A phenylalanine in a surface loop offers an aromatic face to any protein that settles over it. Nearby lie strands bearing a valine, a histidine and a tyrosine, with acidic side chains scattered among them. This site belongs to a putative glucan synthesis protein from Acetivibrio clariflavus, and the binder is a nanobody. All structures and changes in binding described here come from computation, not measurement.

Target sequence: MEDRLSKISQLEKKYEFVLPLDYKEFISNHNGEDLERDTFYFRNSWGEEEDSVVHYFFLIDSENDYDDFESEYEFWVVDERLPKDVIPIARDPFGNLICISVSEDSYGKVLFWDHEKDDDECFSIIADSFTEFYNMLE

Starting nanobody: QVQLQESGGGLVEAGGSLRLSCLGSGLISDLKAVGWFRQAPGKEREFVASILGKTGSTNYADSVKGRFTISRDNAKNTVYLQMSSLKPEDTAVYYCAGLDSGHELVWGQGTQVTVSS

In silico complex, binder last:
């Protein structure tokens, strides 16, 4: 726990963001365990009910590049595929992302990024916090 | 581990139709999700369509919406991709992939679809 919290603090300094405390508590204790509950539902940005499934959360300091938090942050955010204030935290199996906002206006909200949509339609709000998101998983 | 096997590929003229099948060695209904992906020569593999195991909800890539339909037949332990109004741009190797109970994504061997102009 302490090593991962220290690594998270290093990432926060390096990339100049602050992750919500509830997410940091979760991810510092998550070892890539299979989720018992993994399905979530939300109303997408064009007003339809949608669902998906968590494939995996990105791990802090992972041995693999495919599920490493920093590697995914660099690919999506540093390389400007996503806005700077949207932090990828997990993916579904279909090419989409679950993210947390660190924007002042929407801090801590959990977002769904749809890789097939542009502009106003590519982000939808799943939950107002990571705790809410995690507790809604079925 | 479930094994997936695609079939139904082949050569078809533009405007034509094909139905791809994805048969599982174990129950397809136990997979958390099944998806179709495709890869054209020199391109990255791309998402085509998906169906969730729990809800049966479907999703499609924008390039195939209105032309392709994913469906599941639990009695035959098969997921289908019905492709209509085919275009030369749909030419690719099509892969079935399933998300198993351990959250591993398992892939079939692929089936070639070739759409002639």
């Amino acid at each position: 726990m302490e090593d991962r919290l220290s690594k998270i603090s290093q990432l926060e300094k390096k990339y100049e963001f602050v992750l919500p405390l509830d997410y940091k508590e979760f991810i510092s204790n998550h070892n890539g365990e299979d989720l018992e509950r993994d399905t979530f539902y939300f109303r997408n940005s064009w007003g339809e009910e949608e669902d998906s499934v968590v494939h995996y959360f990105f791990l802090i300091d992972s041995e693999n590049d495919y599920d490493d938090f920093e590697s995914e942050y660099e690919f999506w955010v540093v390389d400007e595929r996503l806005p700077k204030d949207v932090i990828p935290i997990a993916r579904d199996p279909f090419g989409n992302l679950i993210c947390i906002s660190v924007s002042e206006d929407s801090y801590g909200k959990v977002l769904f990024w749809d890789h097939e949509k542009d502009d106003d339609e590519c982000f939808s709000i799943i939950a107002d916090s990571f705790t809410e998101f995690y507790n809604m998983l079925e | 581990q479930v094994q997936l096997q695609e079939s139904g590929g082949g050569l078809v003229e533009a405007g034509g139709s094909l139905r791809l099948s994805c048969l599982g060695s174990g129950l397809i209904s136990d997979l958390k999700a099944v998806g179709w992906f495709r890869q054209a020569p020199g391109k990255e593999r791309e998402f085509v369509a998906s169906i969730l195991g729990k809800t049966g909800s479907t999703n499609y890539a924008d390039s195939v919406k209105g032309r392709f339909t994913i469906s599941r037949d639990n009695a035959k332990n098969t997921v289908y991709l019905q492709m209509s109004s085919l275009k030369p741009e749909d030419t690719a190797v099509y892969y079935c992939a399933g998300l198993d109970s351990g959250h591993e994504l398992v892939w079939g061997q692929g089936t070639q679809v070739t759409v002639s102009s």

Residues are numbered sequentially along each chain, not by an antibody scheme. In the starting model, binder residues A33, F47, S50 and L52 gather around the phenylalanine, target F94. In CDR2, T55 and S57 hydrogen-bond to target D51, while in CDR3, L99, H103 and L105 rest against target H55. Salt bridges join binder K32 to target D38 and binder D62 to target K117. Each round makes substitutions in the template, meaning the best design so far, and is judged against it.

## Round 1: L52V and L105F

Together, L52V and L105F are predicted to make a poorer binder than the template. Binder L52 originally lies against target D51, S52 and F94, and binder L105 against target H55. Valine shortens the first side chain and phenylalanine enlarges the second. The variant cannot be placed reliably on the target, so lost reach and added bulk both remain possible causes. Neither substitution is kept.

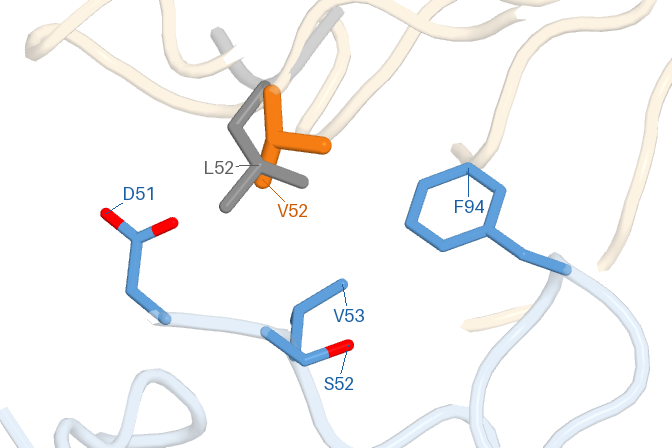
L52V, with the variant laid onto the template's pose, showing the old side chain in gray, the new one in orange and target D51, S52, V53 and F94 in blue. In every panel, a dashed line is a polar contact in that particular model; a bond that most other predictions lack is treated as absent in the text.

## Round 2: T55S and L105Q

With T55S and L105Q, the modelled grip on the target loosens. Binder T55 nestles against target Y41 and D51 and hydrogen-bonds to the latter. Serine keeps the hydroxyl but lacks the methyl group, while glutamine puts a polar amide where leucine meets target H55. Either could weaken nonpolar contact, but no dependable pose emerges to show it. The template stands.

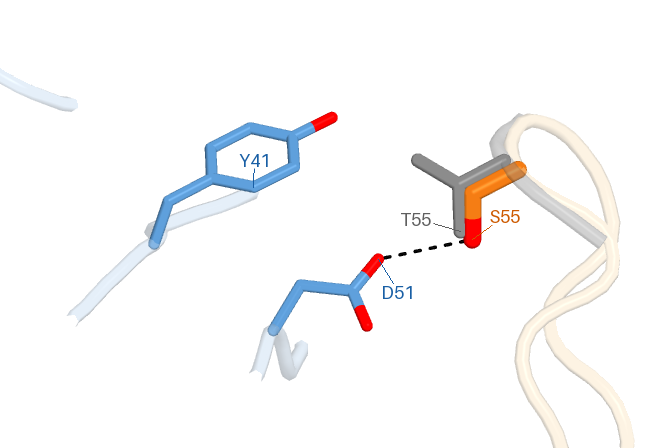
T55S beside target Y41 and D51.

## Round 3: S101I

The computed verdict on S101I is a loss. Binder S101, in CDR3, has no persistent contact with the target, and the variant's binding position is uncertain. The contacts do not explain the result, and serine stays.

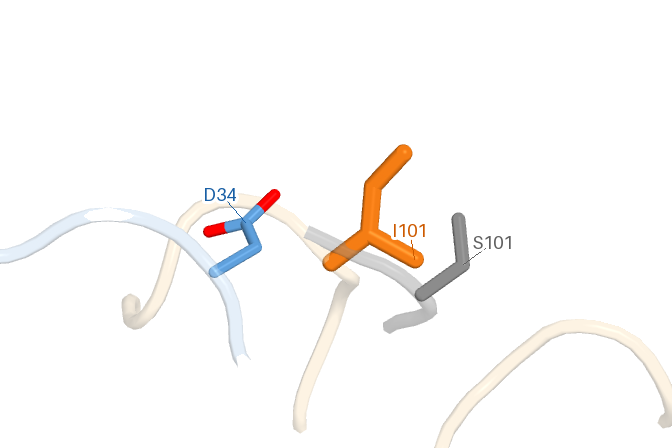
S101I near target D34.

## Round 4: G53S and T55S

Relative to the template, G53S with T55S is expected to weaken binding. Binder G53 has no steady partner on the target, but glycine permits backbone angles that other residues resist, and it may help shape CDR2. T55S again removes a methyl group near target Y41 and D51. With no trustworthy pose and neither substitution tested alone, the cause stays open. Both are dropped.

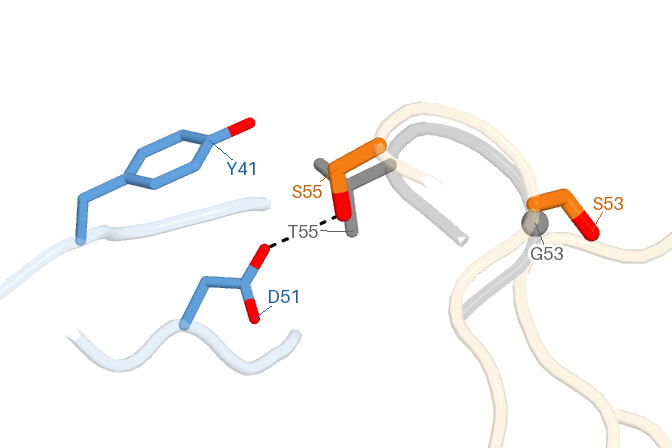
G53S and T55S with target Y41 and D51.

## Round 5: L52I

The predicted grip of the L52I variant tightens. Leucine at this CDR2 position touches target D51, S52 and F94, whereas isoleucine touches target V53 and F94. The two side chains are isomers, so the difference is one of shape. Branching closer to the backbone appears to trade contact with polar residues for a better fit against a hydrophobic pair. L52I enters the template.

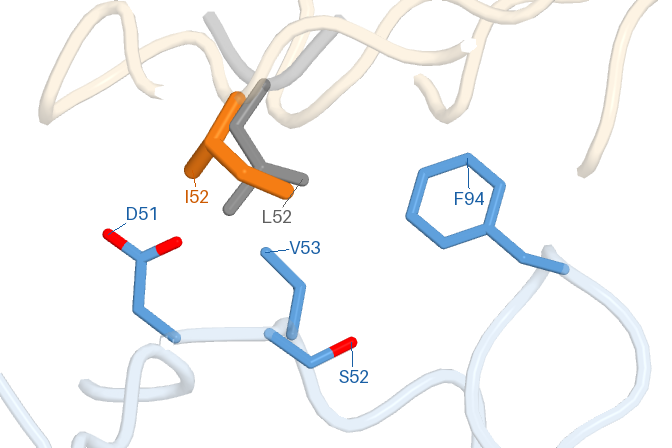
L52I among target D51, S52, V53 and F94.

## Round 6: S101I

On the new template, the computed verdict on S101I is roughly neutral. Serine and isoleucine alike only graze target D34, so the larger side chain finds little to bury itself against. The contrast with round 3 suggests that a substitution's effect can depend on the rest of the design, though isoleucine helps in neither case. The template keeps S101.

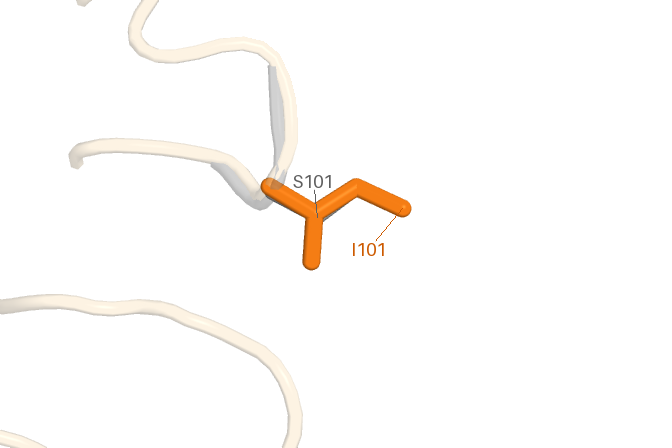
S101I, with no target residue close enough to be drawn.

## Round 7: G35N and T55S

G35N with T55S is predicted to leave a far poorer binder. Binder G35, in CDR1, makes no lasting target contact, while binder T55 still engages target Y41 and D51. An asparagine might crowd the nanobody's own residues where glycine needs no room, but the variant has no reliable pose in which to check this. Every pair containing T55S has fared badly, yet its own share is unknown. The template is unchanged.

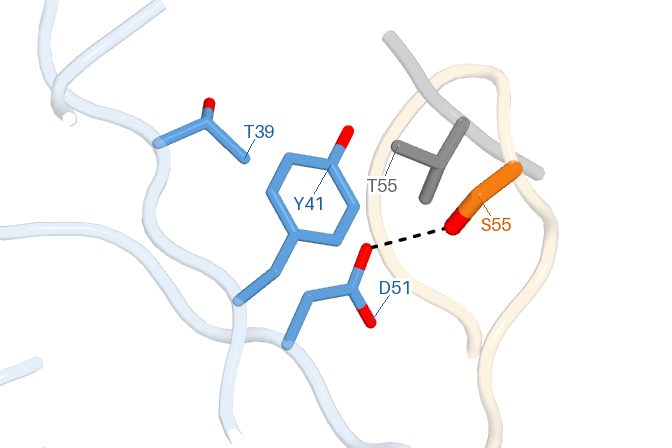
T55S with target T39, Y41 and D51.

## Round 8: H103Y

The modelled grip of the H103Y variant loosens sharply. Binder H103, in CDR3, fits against target L35, D38 and H55, hydrogen-bonding to D38 through its side chain and to H55 through its backbone. Tyrosine is also aromatic, but it is longer and carries its hydrogen-bond donor farther out. It probably cannot reproduce that fit, and no convincing pose is found. Histidine stays.

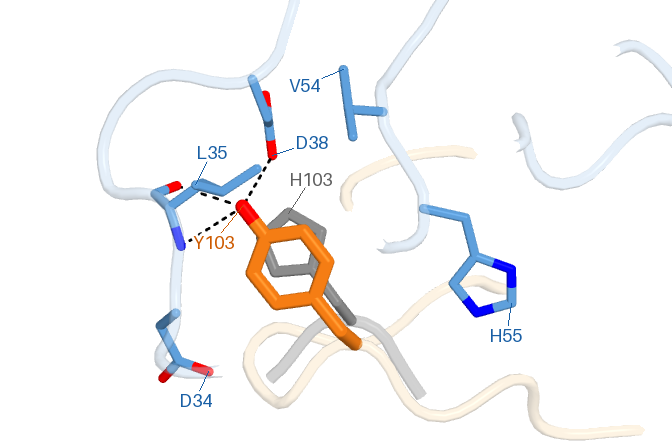
H103Y with target D34, L35, D38, V54 and H55.

## Round 9: H103D

For H103D, the computed verdict is a heavy loss. The variant again lacks a credible placement. Aspartate has no ring to lay against target L35, and it would put a negative charge beside target D38 where histidine can donate a hydrogen bond. Taken with the tyrosine result, this suggests that the position needs both a compact shape and a well-placed donor. The template keeps H103.

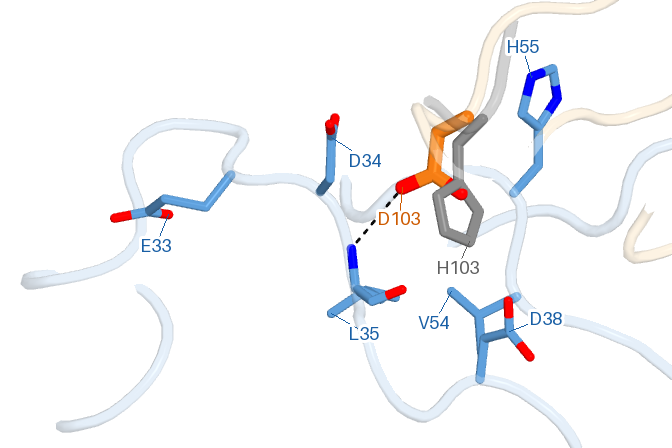
H103D with target E33, D34, L35, D38, V54 and H55.

## Round 10: N59H

Against the template, N59H is predicted to give a better binder. Asparagine at this CDR2 position merely brushes target E50. Histidine hydrogen-bonds to both the backbone and the side chain of target D51, a residue already engaged by binder T55 and S57. The slightly longer reach of the imidazole ring plausibly turns a bystander into a working part of the interface. N59H joins L52I in the template.

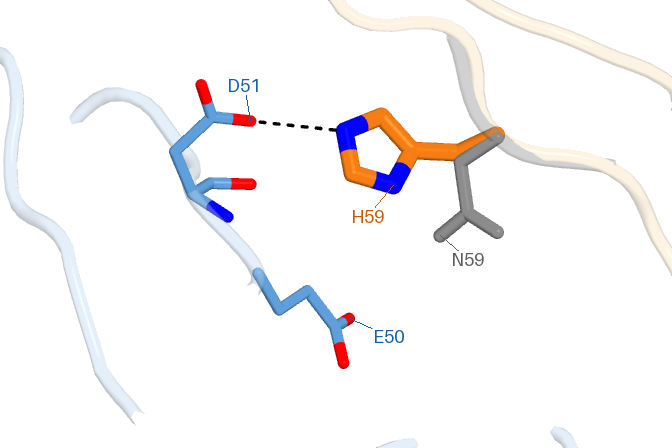
N59H beside target E50 and D51.

## Round 11: S57G

With S57G, the predicted hold on the target slackens. Binder S57 hydrogen-bonds to target D51, whereas glycine scarcely reaches it. Loss of the hydroxyl is the simplest explanation, and greater flexibility in CDR2 may add to the cost. Serine is retained.

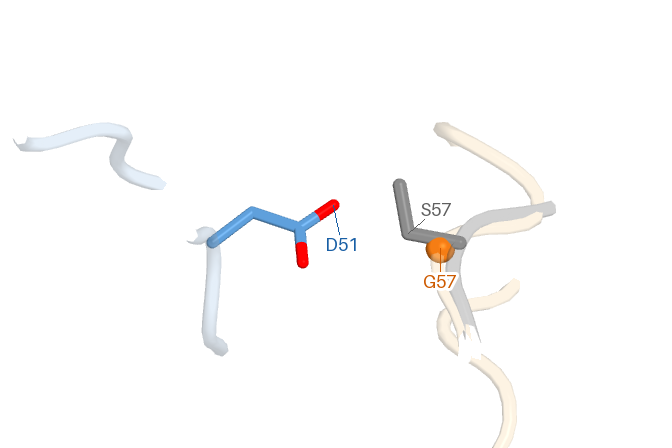
S57G beside target D51.

## Round 12: S50G and G102H

The computed verdict on S50G with G102H is a gain. In CDR3, binder G102 only skims target D34, while histidine lies against it and forms a hydrogen bond. In CDR2, S50G gives up most of that position's contact with target F94.

The neighbours adjust too. Binder I52 gains contact with target S52, binder K54 with target T39, and binder H59 with target F94. Meanwhile binder F37 loses target F94, and binder L99 loses target V53. The new bond to the aspartate is an attractive explanation, but repacking around the phenylalanine may matter as well, and neither substitution is tested alone. Both pass into the template.

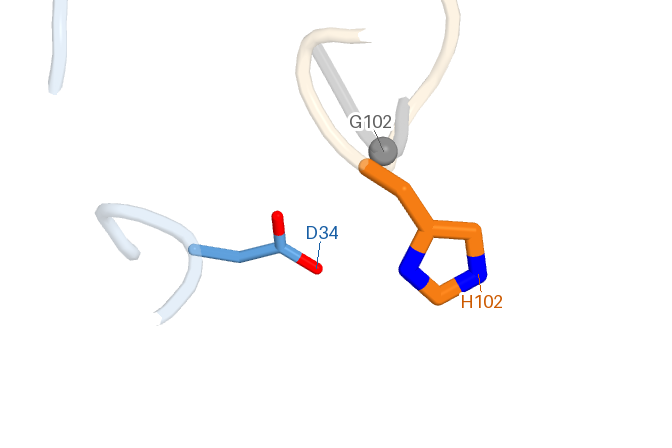
G102H beside target D34.

## Round 13: H103A and L105Q

H103A with L105Q is expected to bind less well than the template. Alanine preserves the backbone hydrogen bond to target H55, but loses the side-chain bond to target D38 and the packing against target L35 and D38. Glutamine still rests on target H55, as leucine does.

Elsewhere, binder K32 and K54 gain hydrogen bonds to the target backbone at L35 and E138 respectively, and binder A33 meets target P93, while binder K54 leaves target T39. These additions apparently do not compensate. A cost from removing the histidine would agree with rounds 8 and 9, though L105Q may contribute. Neither substitution is kept.

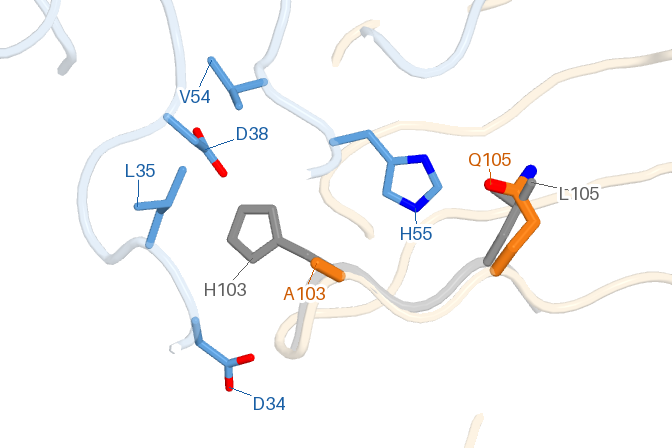
H103A and L105Q with target D34, L35, D38, V54 and H55.

## Round 14: S57H

The modelled grip of the S57H variant loosens greatly. Serine's hydrogen bond to target D51 disappears, histidine lies against target E50, and the nanobody shifts on the site. Binder I52 exchanges target V53 for P93, and binder K32 comes against target V53. Binder K54 leaves target T39 and E138 and forms a backbone hydrogen bond to target D51.

The ring seems too large to take serine's place. Since glycine also fares worse, the position appears to need a side chain that is both small and able to hydrogen-bond. S57 remains.

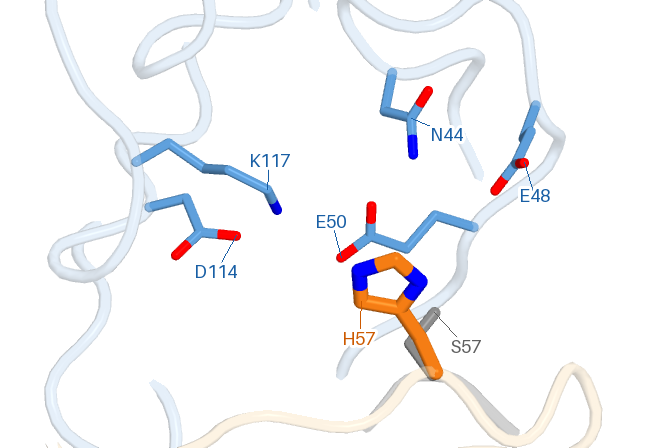
S57H, with the template laid onto the new pose, near target N44, E48, E50, D114 and K117.

## Round 15: T55N

For T55N, the predicted verdict is a loss. Asparagine keeps a hydrogen bond to target D51 and adds one to target Y41, but forfeits threonine's packing against both. Binder I52 and H59 now press on target D51, and binder L99 loses target P93. The close fit of the branched threonine seems to be worth more than an added hydrogen bond, which must compete with water. The substitution is not kept.

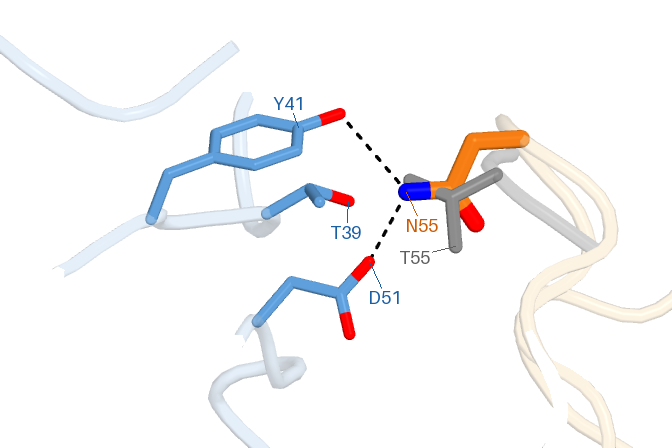
T55N with target T39, Y41 and D51.

## The resulting design

The best design overall is the template from round 12, carrying S50G, L52I, N59H and G102H. It is predicted to bind far better than the starting nanobody, with moderate confidence in the modelled interface.

Final nanobody: QVQLQESGGGLVEAGGSLRLSCLGSGLISDLKAVGWFRQAPGKEREFVAGIIGKTGSTHYADSVKGRFTISRDNAKNTVYLQMSSLKPEDTAVYYCAGLDSHHELVWGQGTQVTVSS

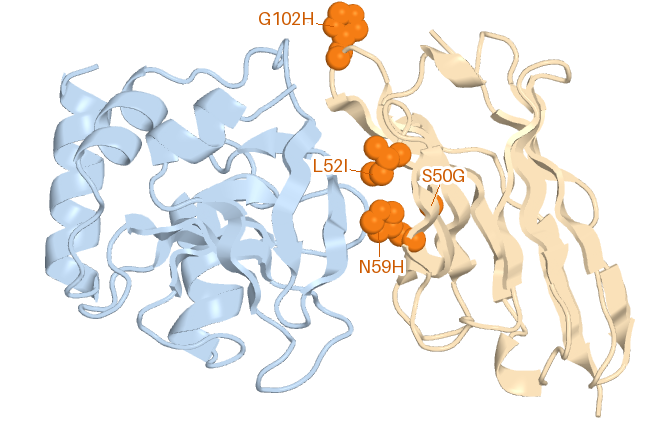
The whole final complex, with the target in pale blue, the binder in pale orange and the side chains that differ from the start as orange spheres.

## What the target asks of a binder

The predictions favor a hydrophobic cover for target F94, supplied by binder A33, F47 and I52, with isoleucine preferred to leucine and also reaching target V53. Binder L99 and L105 provide nonpolar contact with target H55.

They also favor hydrogen-bond donors of suitable size for the target's aspartates. Target D51 takes binder T55, with its close packing, along with the small S57 and the longer H59. Target D38 takes binder H103 and a salt bridge from binder K32. Target D34 takes binder H102, whose predicted benefit is seen only in company with S50G.

The changes to avoid are replacing binder H103, especially with a larger ring or an acid, removing or enlarging the side chain of binder S57, and trading the packing of binder T55 for more polarity. Hydrophobic bulk at binder position 101 brings no predicted gain. Even histidine, useful at several positions, is favored only where it appears to have room and a partner within reach.